The starting design was a 113-residue nanobody set against a Clan AA aspartic protease from Eubacteriales, possibly just one domain of that protein. All structures and binding outcomes here were predicted by computation, and none was measured in an assay.

Target sequence: MRIEHRDGLLFTSIKITYKGNSKIINDVVIDTGAATSIIAYDAVEDMGIHVEAGDRIMEYCSADGKKYNGFIKKLNEIKIGSQSINDIEIDFGTIDNSGQIKASIGLDILTKVGAVIDLKNFDFIVN

Starting nanobody: QVQLQESGGGLVQAGGSLRLSCAASGNISAGDYMGWYRQAPGKEREFVAAITRRGYTTYADSVKGRFTISRDNAKNTVYLQMNSLKPEDTAVYYCASIFYGYWGQGTQVTVSS

Here is the predicted structure of the unmutated complex.
């Protein structure tokens, strides 16, 4: 599947499913320097993903060095190319001020799907 | 230099009402994703209510139908209207900026039977 290289970043798309509703998220950064993946709340607010009683709140540090909070929800599915991960907990929060980045996929997901990043051909290969 | 200041707490009889205010200042906008949490003695802090950037509201089951979160962006202030108060609502109430992790110092609400 294709990687778009722009603005010094590598972009792809994912599909998420929450409580039976699915959405394709574009402008997803592949971030091998991040331990944890995050989805921008504003990209998925229309799916009914909201803070509720019992949700865990997590602090994280974004690439700009600022500290933010996110809340954790369990998705029914996250799909990356031909690979899917079911029943996965993902952080939802703020990634950047411009809204240009809708999600960041880190090592927690990249390693689970056995991702290969081909920077010669700008291909993102999952088994 | 970010500040959240709660006010409006106090002592009230069961069945009564209180309105809490949370004034936001500095880089915090009350138009952001804002919430109210509470902590009773010997218990963990628990979610009460939140209001999203687009104005969608969520509530803990224990307060649905009795509490209303709202905001006034011109005053940079978030409110919690608490009606039909019960002794189990007794707690310190905290205003929070959900994504920026800022908390007020809290305001005490005490509901007597």
């Amino acid at each position: 599947m294709r990687i778009e290289h722009r603005d010094g970043l590598l972009f792809t798309s994912i599909k998420i499913t929450y409580k039976g509703n699915s959405k394709i998220i574009n402008d997803v950064v592949i971030d091998t320097g991040a331990a944890t993946s995050i989805i921008a709340y504003d990209a998925v607010e229309d799916m009914g993903i909201h803070v509720e009683a019992g949700d865990r709140i997590m602090e994280y540090c974004s690439a700009d060095g600022k500290k933010y909070n996110g809340f954790i929800k369990k998705l029914n599915e996250i799909k990356i190319g031909s690979q899917s991960i079911n029943d996965i907990e993902i952080d939802f929060g703020t990634i950047d001020n411009s809204g240009q980045i809708k999600a960041s996929i880190g090592l927690d997901i990249l390693t689970k799907v056995g991702a290969v990043i081909d920077l010669k051909n700008f291909d993102f290969i999952v088994n | 230099q970010v500040q959240l200041q709660e006010s409006g707490g106090g002592l009230v009889q069961a069945g009564g009402s209180l309105r809490l205010s949370c004034a936001a200042s500095g880089n915090i906008s009350a138009g952001d994703y804002m919430g109210w949490y509470r902590q009773a003695p010997g218990k963990e802090r628990e979610f009460v209510a939140a209001i999203t950037r687009r104005g969608y509201t969520t509530y803990a089951d224990s307060v649905k139908g009795r509490f209303t979160i709202s905001r006034d962006n011109a005053k940079n202030t978030v409110y919690l209207q608490m009606n039909s108060l019960k002794p189990e609502d007794t707690a310190v109430y905290y205003c929070a900026s959900i994504f920026y992790g800022y908390w007020g110092q809290g305001t005490q609400v005490t509901v007597s039977s």

Residues are numbered sequentially along each chain, not by an antibody scheme. The nanobody's CDR2 lay along a helix and the following loop of the target. Its T52 hydrogen-bonded to target E45, R53 and R54 formed salt bridges with target D42 and E45, and Y56 and T58 rested against target H50. In CDR1, Y33 contacted target Y41 and V51, while framework F47 covered target V51 to A53. In CDR3, F99 nestled against target Y41, F71 and G93, and Y100 met target Y68.

Each candidate was built on the best design so far, called the template. Edits always name binder residues.

## Candidate 1: T58H and I98Y

The T58H, I98Y variant's predicted binding fell far below the template's. T58 in CDR2 had touched target H50 and hydrogen-bonded to the backbone of target V51, while I98 in CDR3 had only grazed target V51 and N69. The variant could not be placed reliably on the target. Both edits added bulk near V51, so crowding was plausible, but neither could be blamed alone.

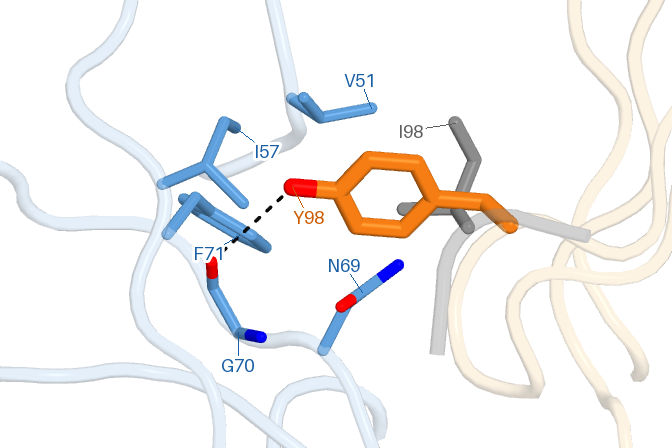
The I98Y edit near target V51, I57, N69 and F71, with the old side chain gray, the new one orange and target residues blue. Each close-up shows one of several predicted models, with close polar atoms joined by dashes; the discussion ignores those that don't recur across predictions.

## Candidate 2: Y33H, T58W and Y100S

Benchmarked against the template, the Y33H, T58W, Y100S variant ranked far lower for predicted binding. No dependable complex emerged. The edits shrank the ring lying against target Y41 and V51, put a large indole beside target H50, and removed the ring that met target Y68. Any of these could have disturbed the fit.

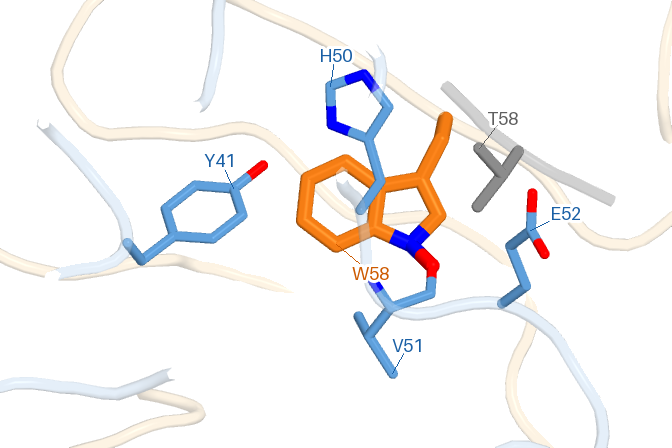
The T58W edit with target Y41, H50, V51 and E52.

## Candidate 3: Y33R, R54K and F99Q

For the binder carrying Y33R, R54K and F99Q, predicted association was strongly disfavored relative to the template. Its placement was too uncertain to show new contacts. Lysine kept the charge that R54 had offered target E45, but both aromatic rings against target Y41 gave way to polar chains, which may have suited that largely nonpolar patch poorly.

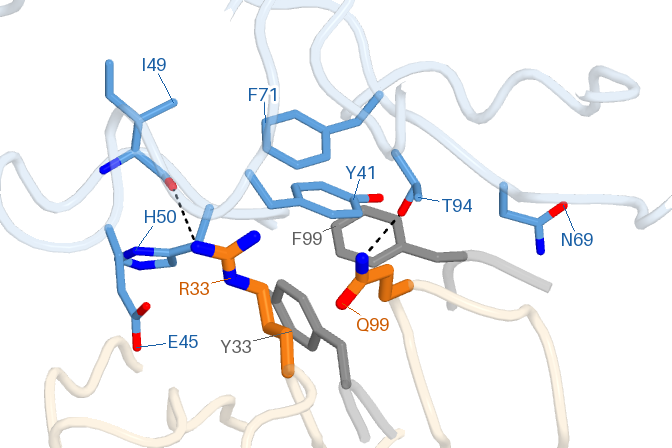
The F99Q and Y33R edits around target Y41, E45, H50 and F71.

## Candidate 4: T52S and Y56H

Together, T52S and Y56H were expected to strengthen the complex. In CDR2, serine kept threonine's hydrogen bond to target E45 and its contact with target Y41, while histidine took over tyrosine's place against target H50. Binder A50 now reached target V51 and binder R54 bonded to the backbone of target D42, although binder F47 left V51 and T58 left H50. The smaller side chains may have let the loop settle better, but their effects were not separated. Both edits entered the template.

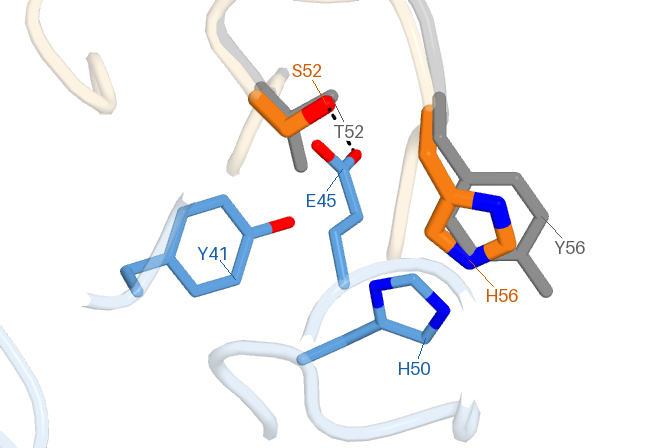
The T52S and Y56H edits with target Y41, E45 and H50.

## Candidate 5: F99L

With F99L, the binder was predicted to bind more tightly than the template. Leucine kept phenylalanine's contacts with target Y41, F71 and G93, and the backbone hydrogen bond to target N69. Binder Y33 gained contact with target H50 and binder R53 a backbone hydrogen bond with Y41, while binder S52, I98 and Y100 lost some packing. The patch apparently needed no aromatic ring, and a smaller hydrophobe may have fitted more comfortably. F99L was carried forward.

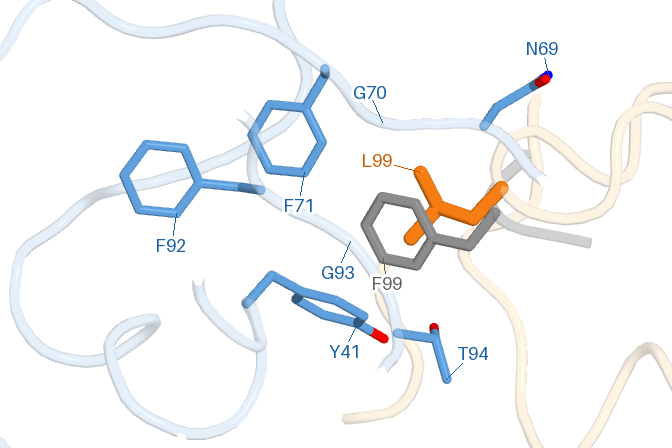
The F99L edit among target Y41, N69, F71, G93 and T94.

## Candidate 6: Y33D, R54N and I98Y

The Y33D, R54N, I98Y variant's modelled binding badly underperformed the template's. No trustworthy binding geometry was found. Y33 had spanned target Y41, H50, V51 and F71, R54 had paired with target D42 and E45, and I98 had made a backbone hydrogen bond with target N69. Adding a negative charge and removing a positive one near an acidic helix probably hurt, though the bulkier residue 98 could also have contributed.

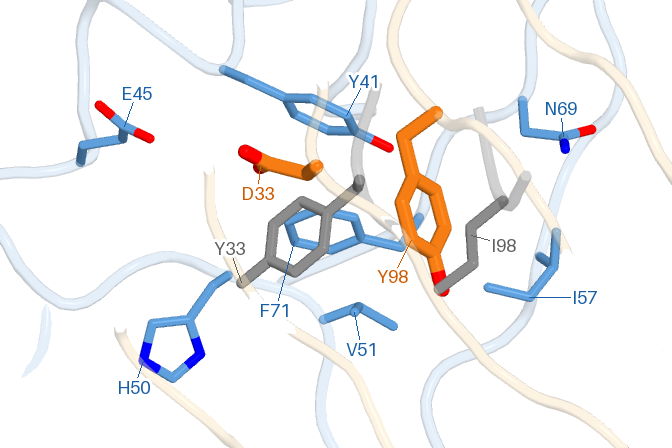
The Y33D and I98Y edits near target Y41, E45, V51 and N69.

## Candidate 7: A30E, G31I and T58S

Against the template, the A30E, G31I, T58S variant ranked higher for predicted binding. In CDR1, E30 formed a salt bridge with target K66 where alanine had made no lasting contact, and I31 lost glycine's faint touch on target T94. S58 kept the hydrogen bond to the target's V51 backbone and the contact with E52, but left H50. Binder D32 also engaged target Y41, and binder Y100 hydrogen-bonded to T94. The gain could not be assigned to one edit, and all three joined the template.

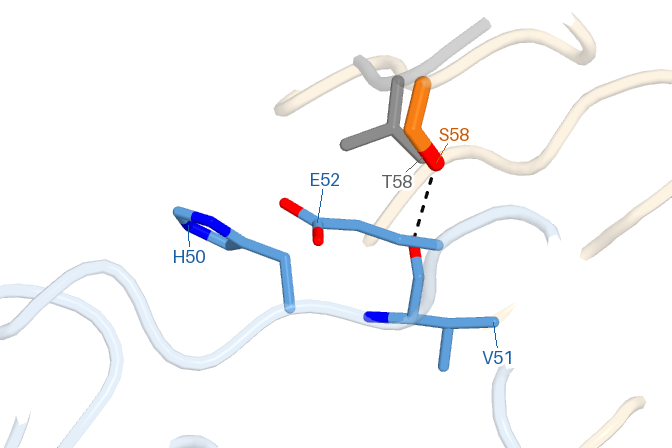
The T58S edit beside target H50, V51 and E52.

## Candidate 8: H56L

For the binder carrying H56L, computed association was disfavored relative to the template. By this stage H56 both touched target H50 and hydrogen-bonded to it. Leucine lay against H50 and target E45 but could not make that bond, and binder R54 lost its packing against E45. This suggested that a polar ring suited the site better than a purely nonpolar chain.

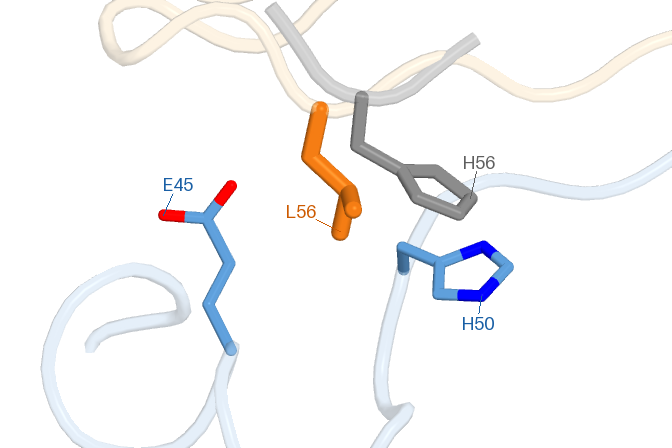
The H56L edit with target E45 and H50.

## Candidate 9: G101Y

G101Y was expected to weaken the complex greatly. Glycine in CDR3 had only brushed target N69, and tyrosine did little more, skimming N69 and E59. Farther off, binder Y33, R53 and S58 lost contacts with target H50, Y41 and E52, respectively. The local contacts did not explain so large a drop, but the loop may have depended on glycine's small size or flexibility.

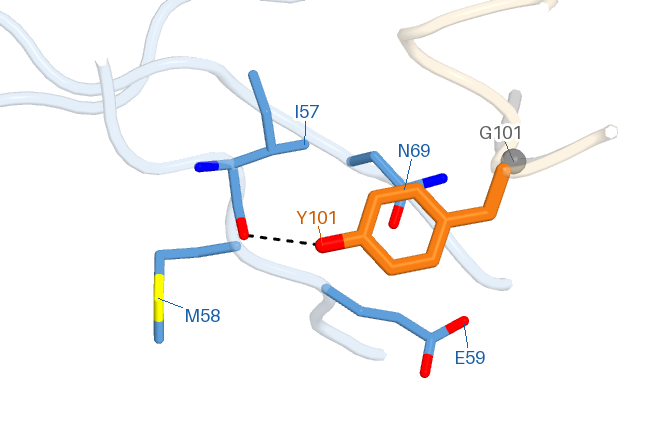
The G101Y edit near target I57, M58, E59 and N69.

## Candidate 10: Y33K and H56Y

With Y33K and H56Y, the binder was predicted to bind far more loosely than the template. The model could not settle on a complex. The edits removed the ring covering target Y41, H50 and V51 and the histidine bonded to H50. Since the starting design had accommodated Y56, suspicion fell mainly on Y33K, though it was not tested alone.

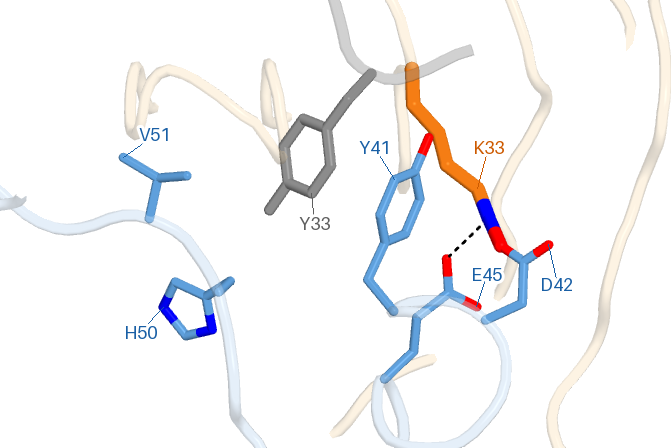
The Y33K edit with target Y41, D42, E45, H50 and V51.

## Candidate 11: H56L and I98F

The H56L, I98F variant's predicted binding lagged far behind the template's. L56 again lacked the hydrogen bond to target H50. F98 kept the backbone bond to target N69 and added contact with target V51 and I57, but binder A50 lost V51, R53 lost its bond to Y41, and L99 lost F71. As H56L alone had cost less, the larger ring probably added to the damage by displacing its neighbors.

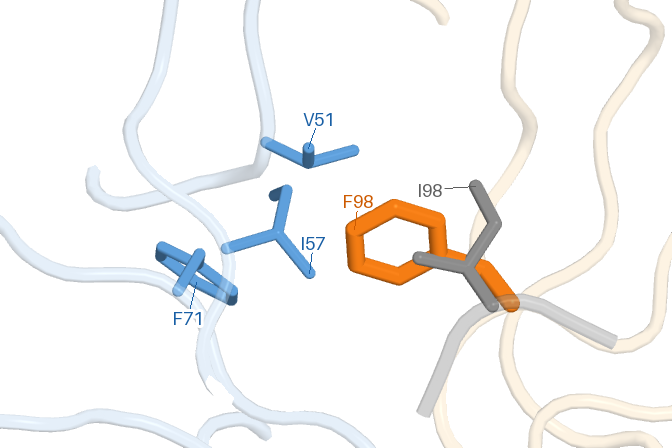
The I98F edit with target V51, I57 and F71.

## Candidate 12: S52V

Benchmarked against the template, the S52V variant ranked far lower for computed binding. Serine had hydrogen-bonded to target E45, which valine scarcely reached. Binder D32, Y33 and A50 also lost packing against target Y41, H50 and V51, respectively. Valine is about the size of the threonine tolerated earlier, so the missing hydroxyl was the likeliest cause.

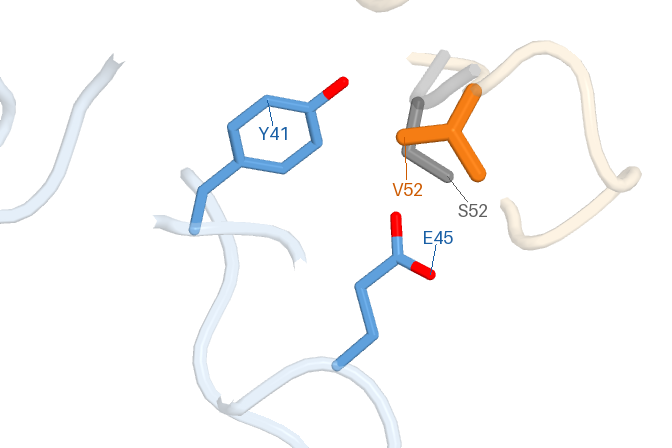
The S52V edit beside target Y41 and E45.

## Candidate 13: E30D

For the binder carrying E30D, predicted association was about on par with the template. The shorter aspartate lost the salt bridge to target K66 and found no stable partner. That bridge therefore seemed to contribute little. The template kept E30.

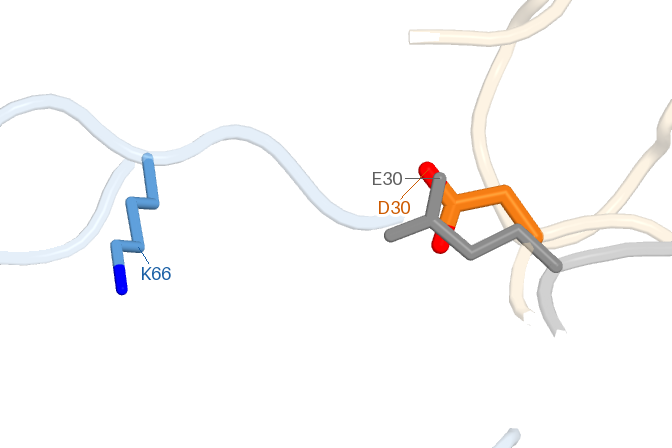
The E30D edit with target K66.

## Candidate 14: R54D and Y100F

R54D with Y100F was expected to weaken the complex. R54 had formed a salt bridge with target E45 and bonded to the backbone of target D42, whereas aspartate put a like charge beside E45. F100 stayed against target T94 but lost tyrosine's hydrogen bond, while binder D32 gained one to T94. Repulsion was a plausible cause, though the lost hydroxyl may have shared in it.

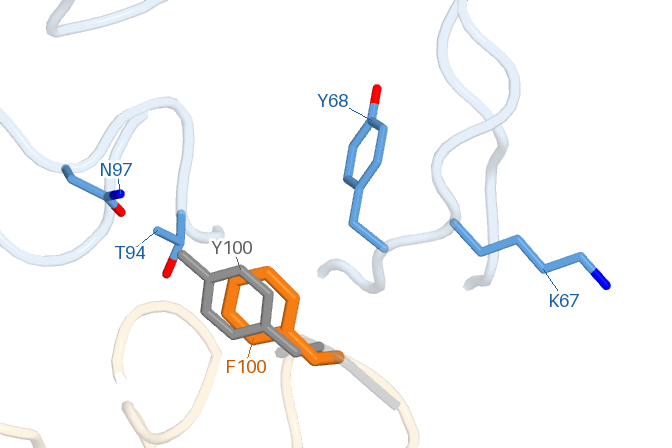
The Y100F edit near target K67, Y68, T94 and N97.

## Candidate 15: S52K

With S52K, the binder was predicted to hold the target far more loosely than the template did. No credible bound arrangement was obtained. Lysine might in principle have paired with target E45, serine's hydrogen-bond partner, but its long chain probably did not fit the space.

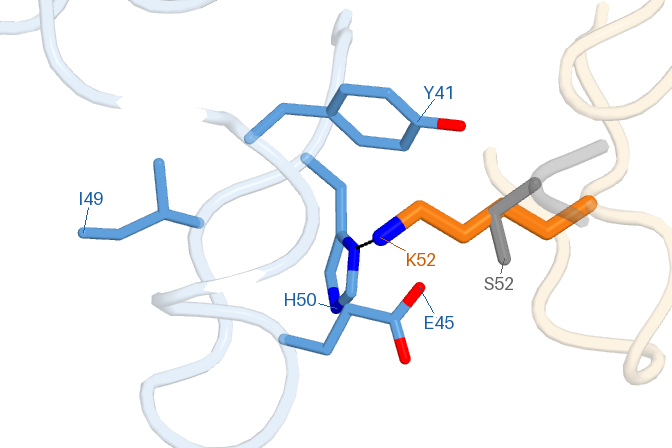
The S52K edit with target Y41, E45, I49 and H50.

## Candidate 16: E30A and L99F

The E30A, L99F variant's modelled binding underperformed the template's. Alanine gave up the salt bridge to target K66, while phenylalanine matched leucine's contacts with target Y41, N69, F71, G93 and T94. Binder R54 gained a salt bridge with target D42, but binder H56 and Y100 lost their hydrogen bonds to target H50 and T94. The earlier single edits at these positions made L99F the likelier cause.

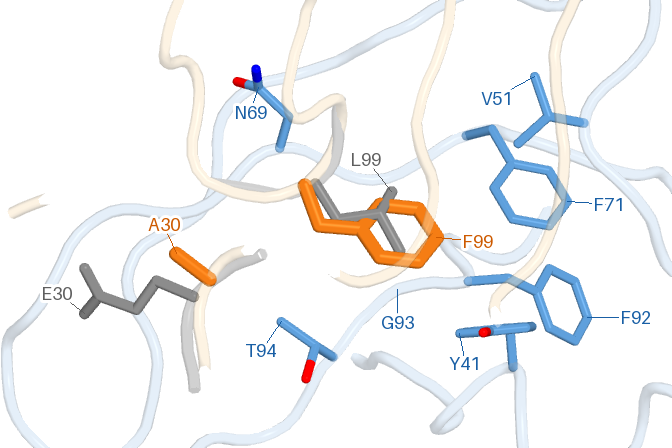
The L99F and E30A edits, with target residues including Y41, N69, F71 and T94.

## Candidate 17: S52I and G101A

Compared with the template, the S52I, G101A variant ranked far lower for predicted binding. Isoleucine lost serine's hydrogen bond to target E45, and alanine, much like glycine, only grazed the target near N69. Binder D32, Y33 and A50 lost the same packing as with S52V. That resemblance pointed to position 52 and left the effect of G101A unresolved.

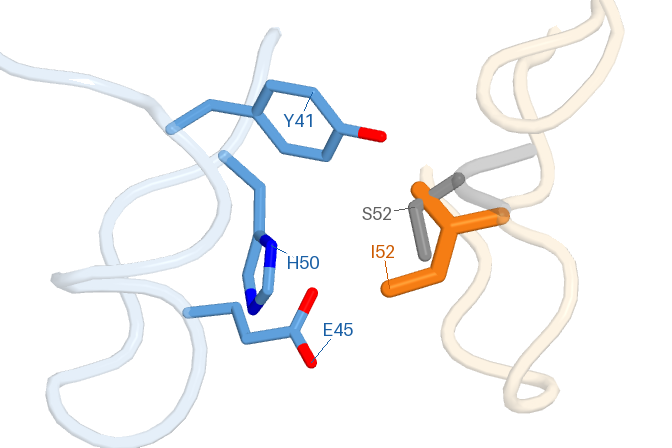
The S52I edit with target Y41, E45 and H50.

## The resulting design

The best design was candidate 7, carrying A30E, G31I, T52S, Y56H, T58S and F99L. Its predicted binding far exceeded the starting design's, and its interface was modelled with confidence.

Final nanobody: QVQLQESGGGLVQAGGSLRLSCAASGNISEIDYMGWYRQAPGKEREFVAAISRRGHTSYADSVKGRFTISRDNAKNTVYLQMNSLKPEDTAVYYCASILYGYWGQGTQVTVSS

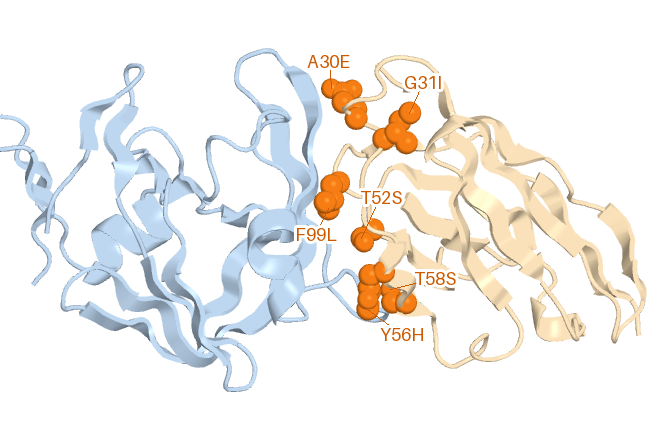
The whole final complex, with the target pale blue, the binder pale orange and the side chains that differ from the start as orange spheres.

## What the target favored

Around target Y41, V51 and F71, the predictions favored a hydrophobic core of binder Y33 and L99, with leucine preferred to phenylalanine. Every variant replacing Y33 fared far worse, although each carried other edits.

At the target's acidic helix, they favored a small hydroxyl side chain at binder position 52 to bond with E45, and not valine, isoleucine or lysine. Keeping arginine at 54 also appeared helpful. Along the target's H50 to E52 loop, they favored histidine over leucine at binder position 56, and a small serine or threonine at 58. Binder D32 and Y100 supplied supporting hydrogen bonds to target Y41 and T94, while the salt bridge from position 30 appeared dispensable.

The predictions argued against tyrosine in place of binder G101 and, on evidence from combined edits, against rings at 58 or 98 and negative charge facing target E45. Overall they favored compact side chains that preserved the hydrogen bonds over bulkier ones that reached for more surface.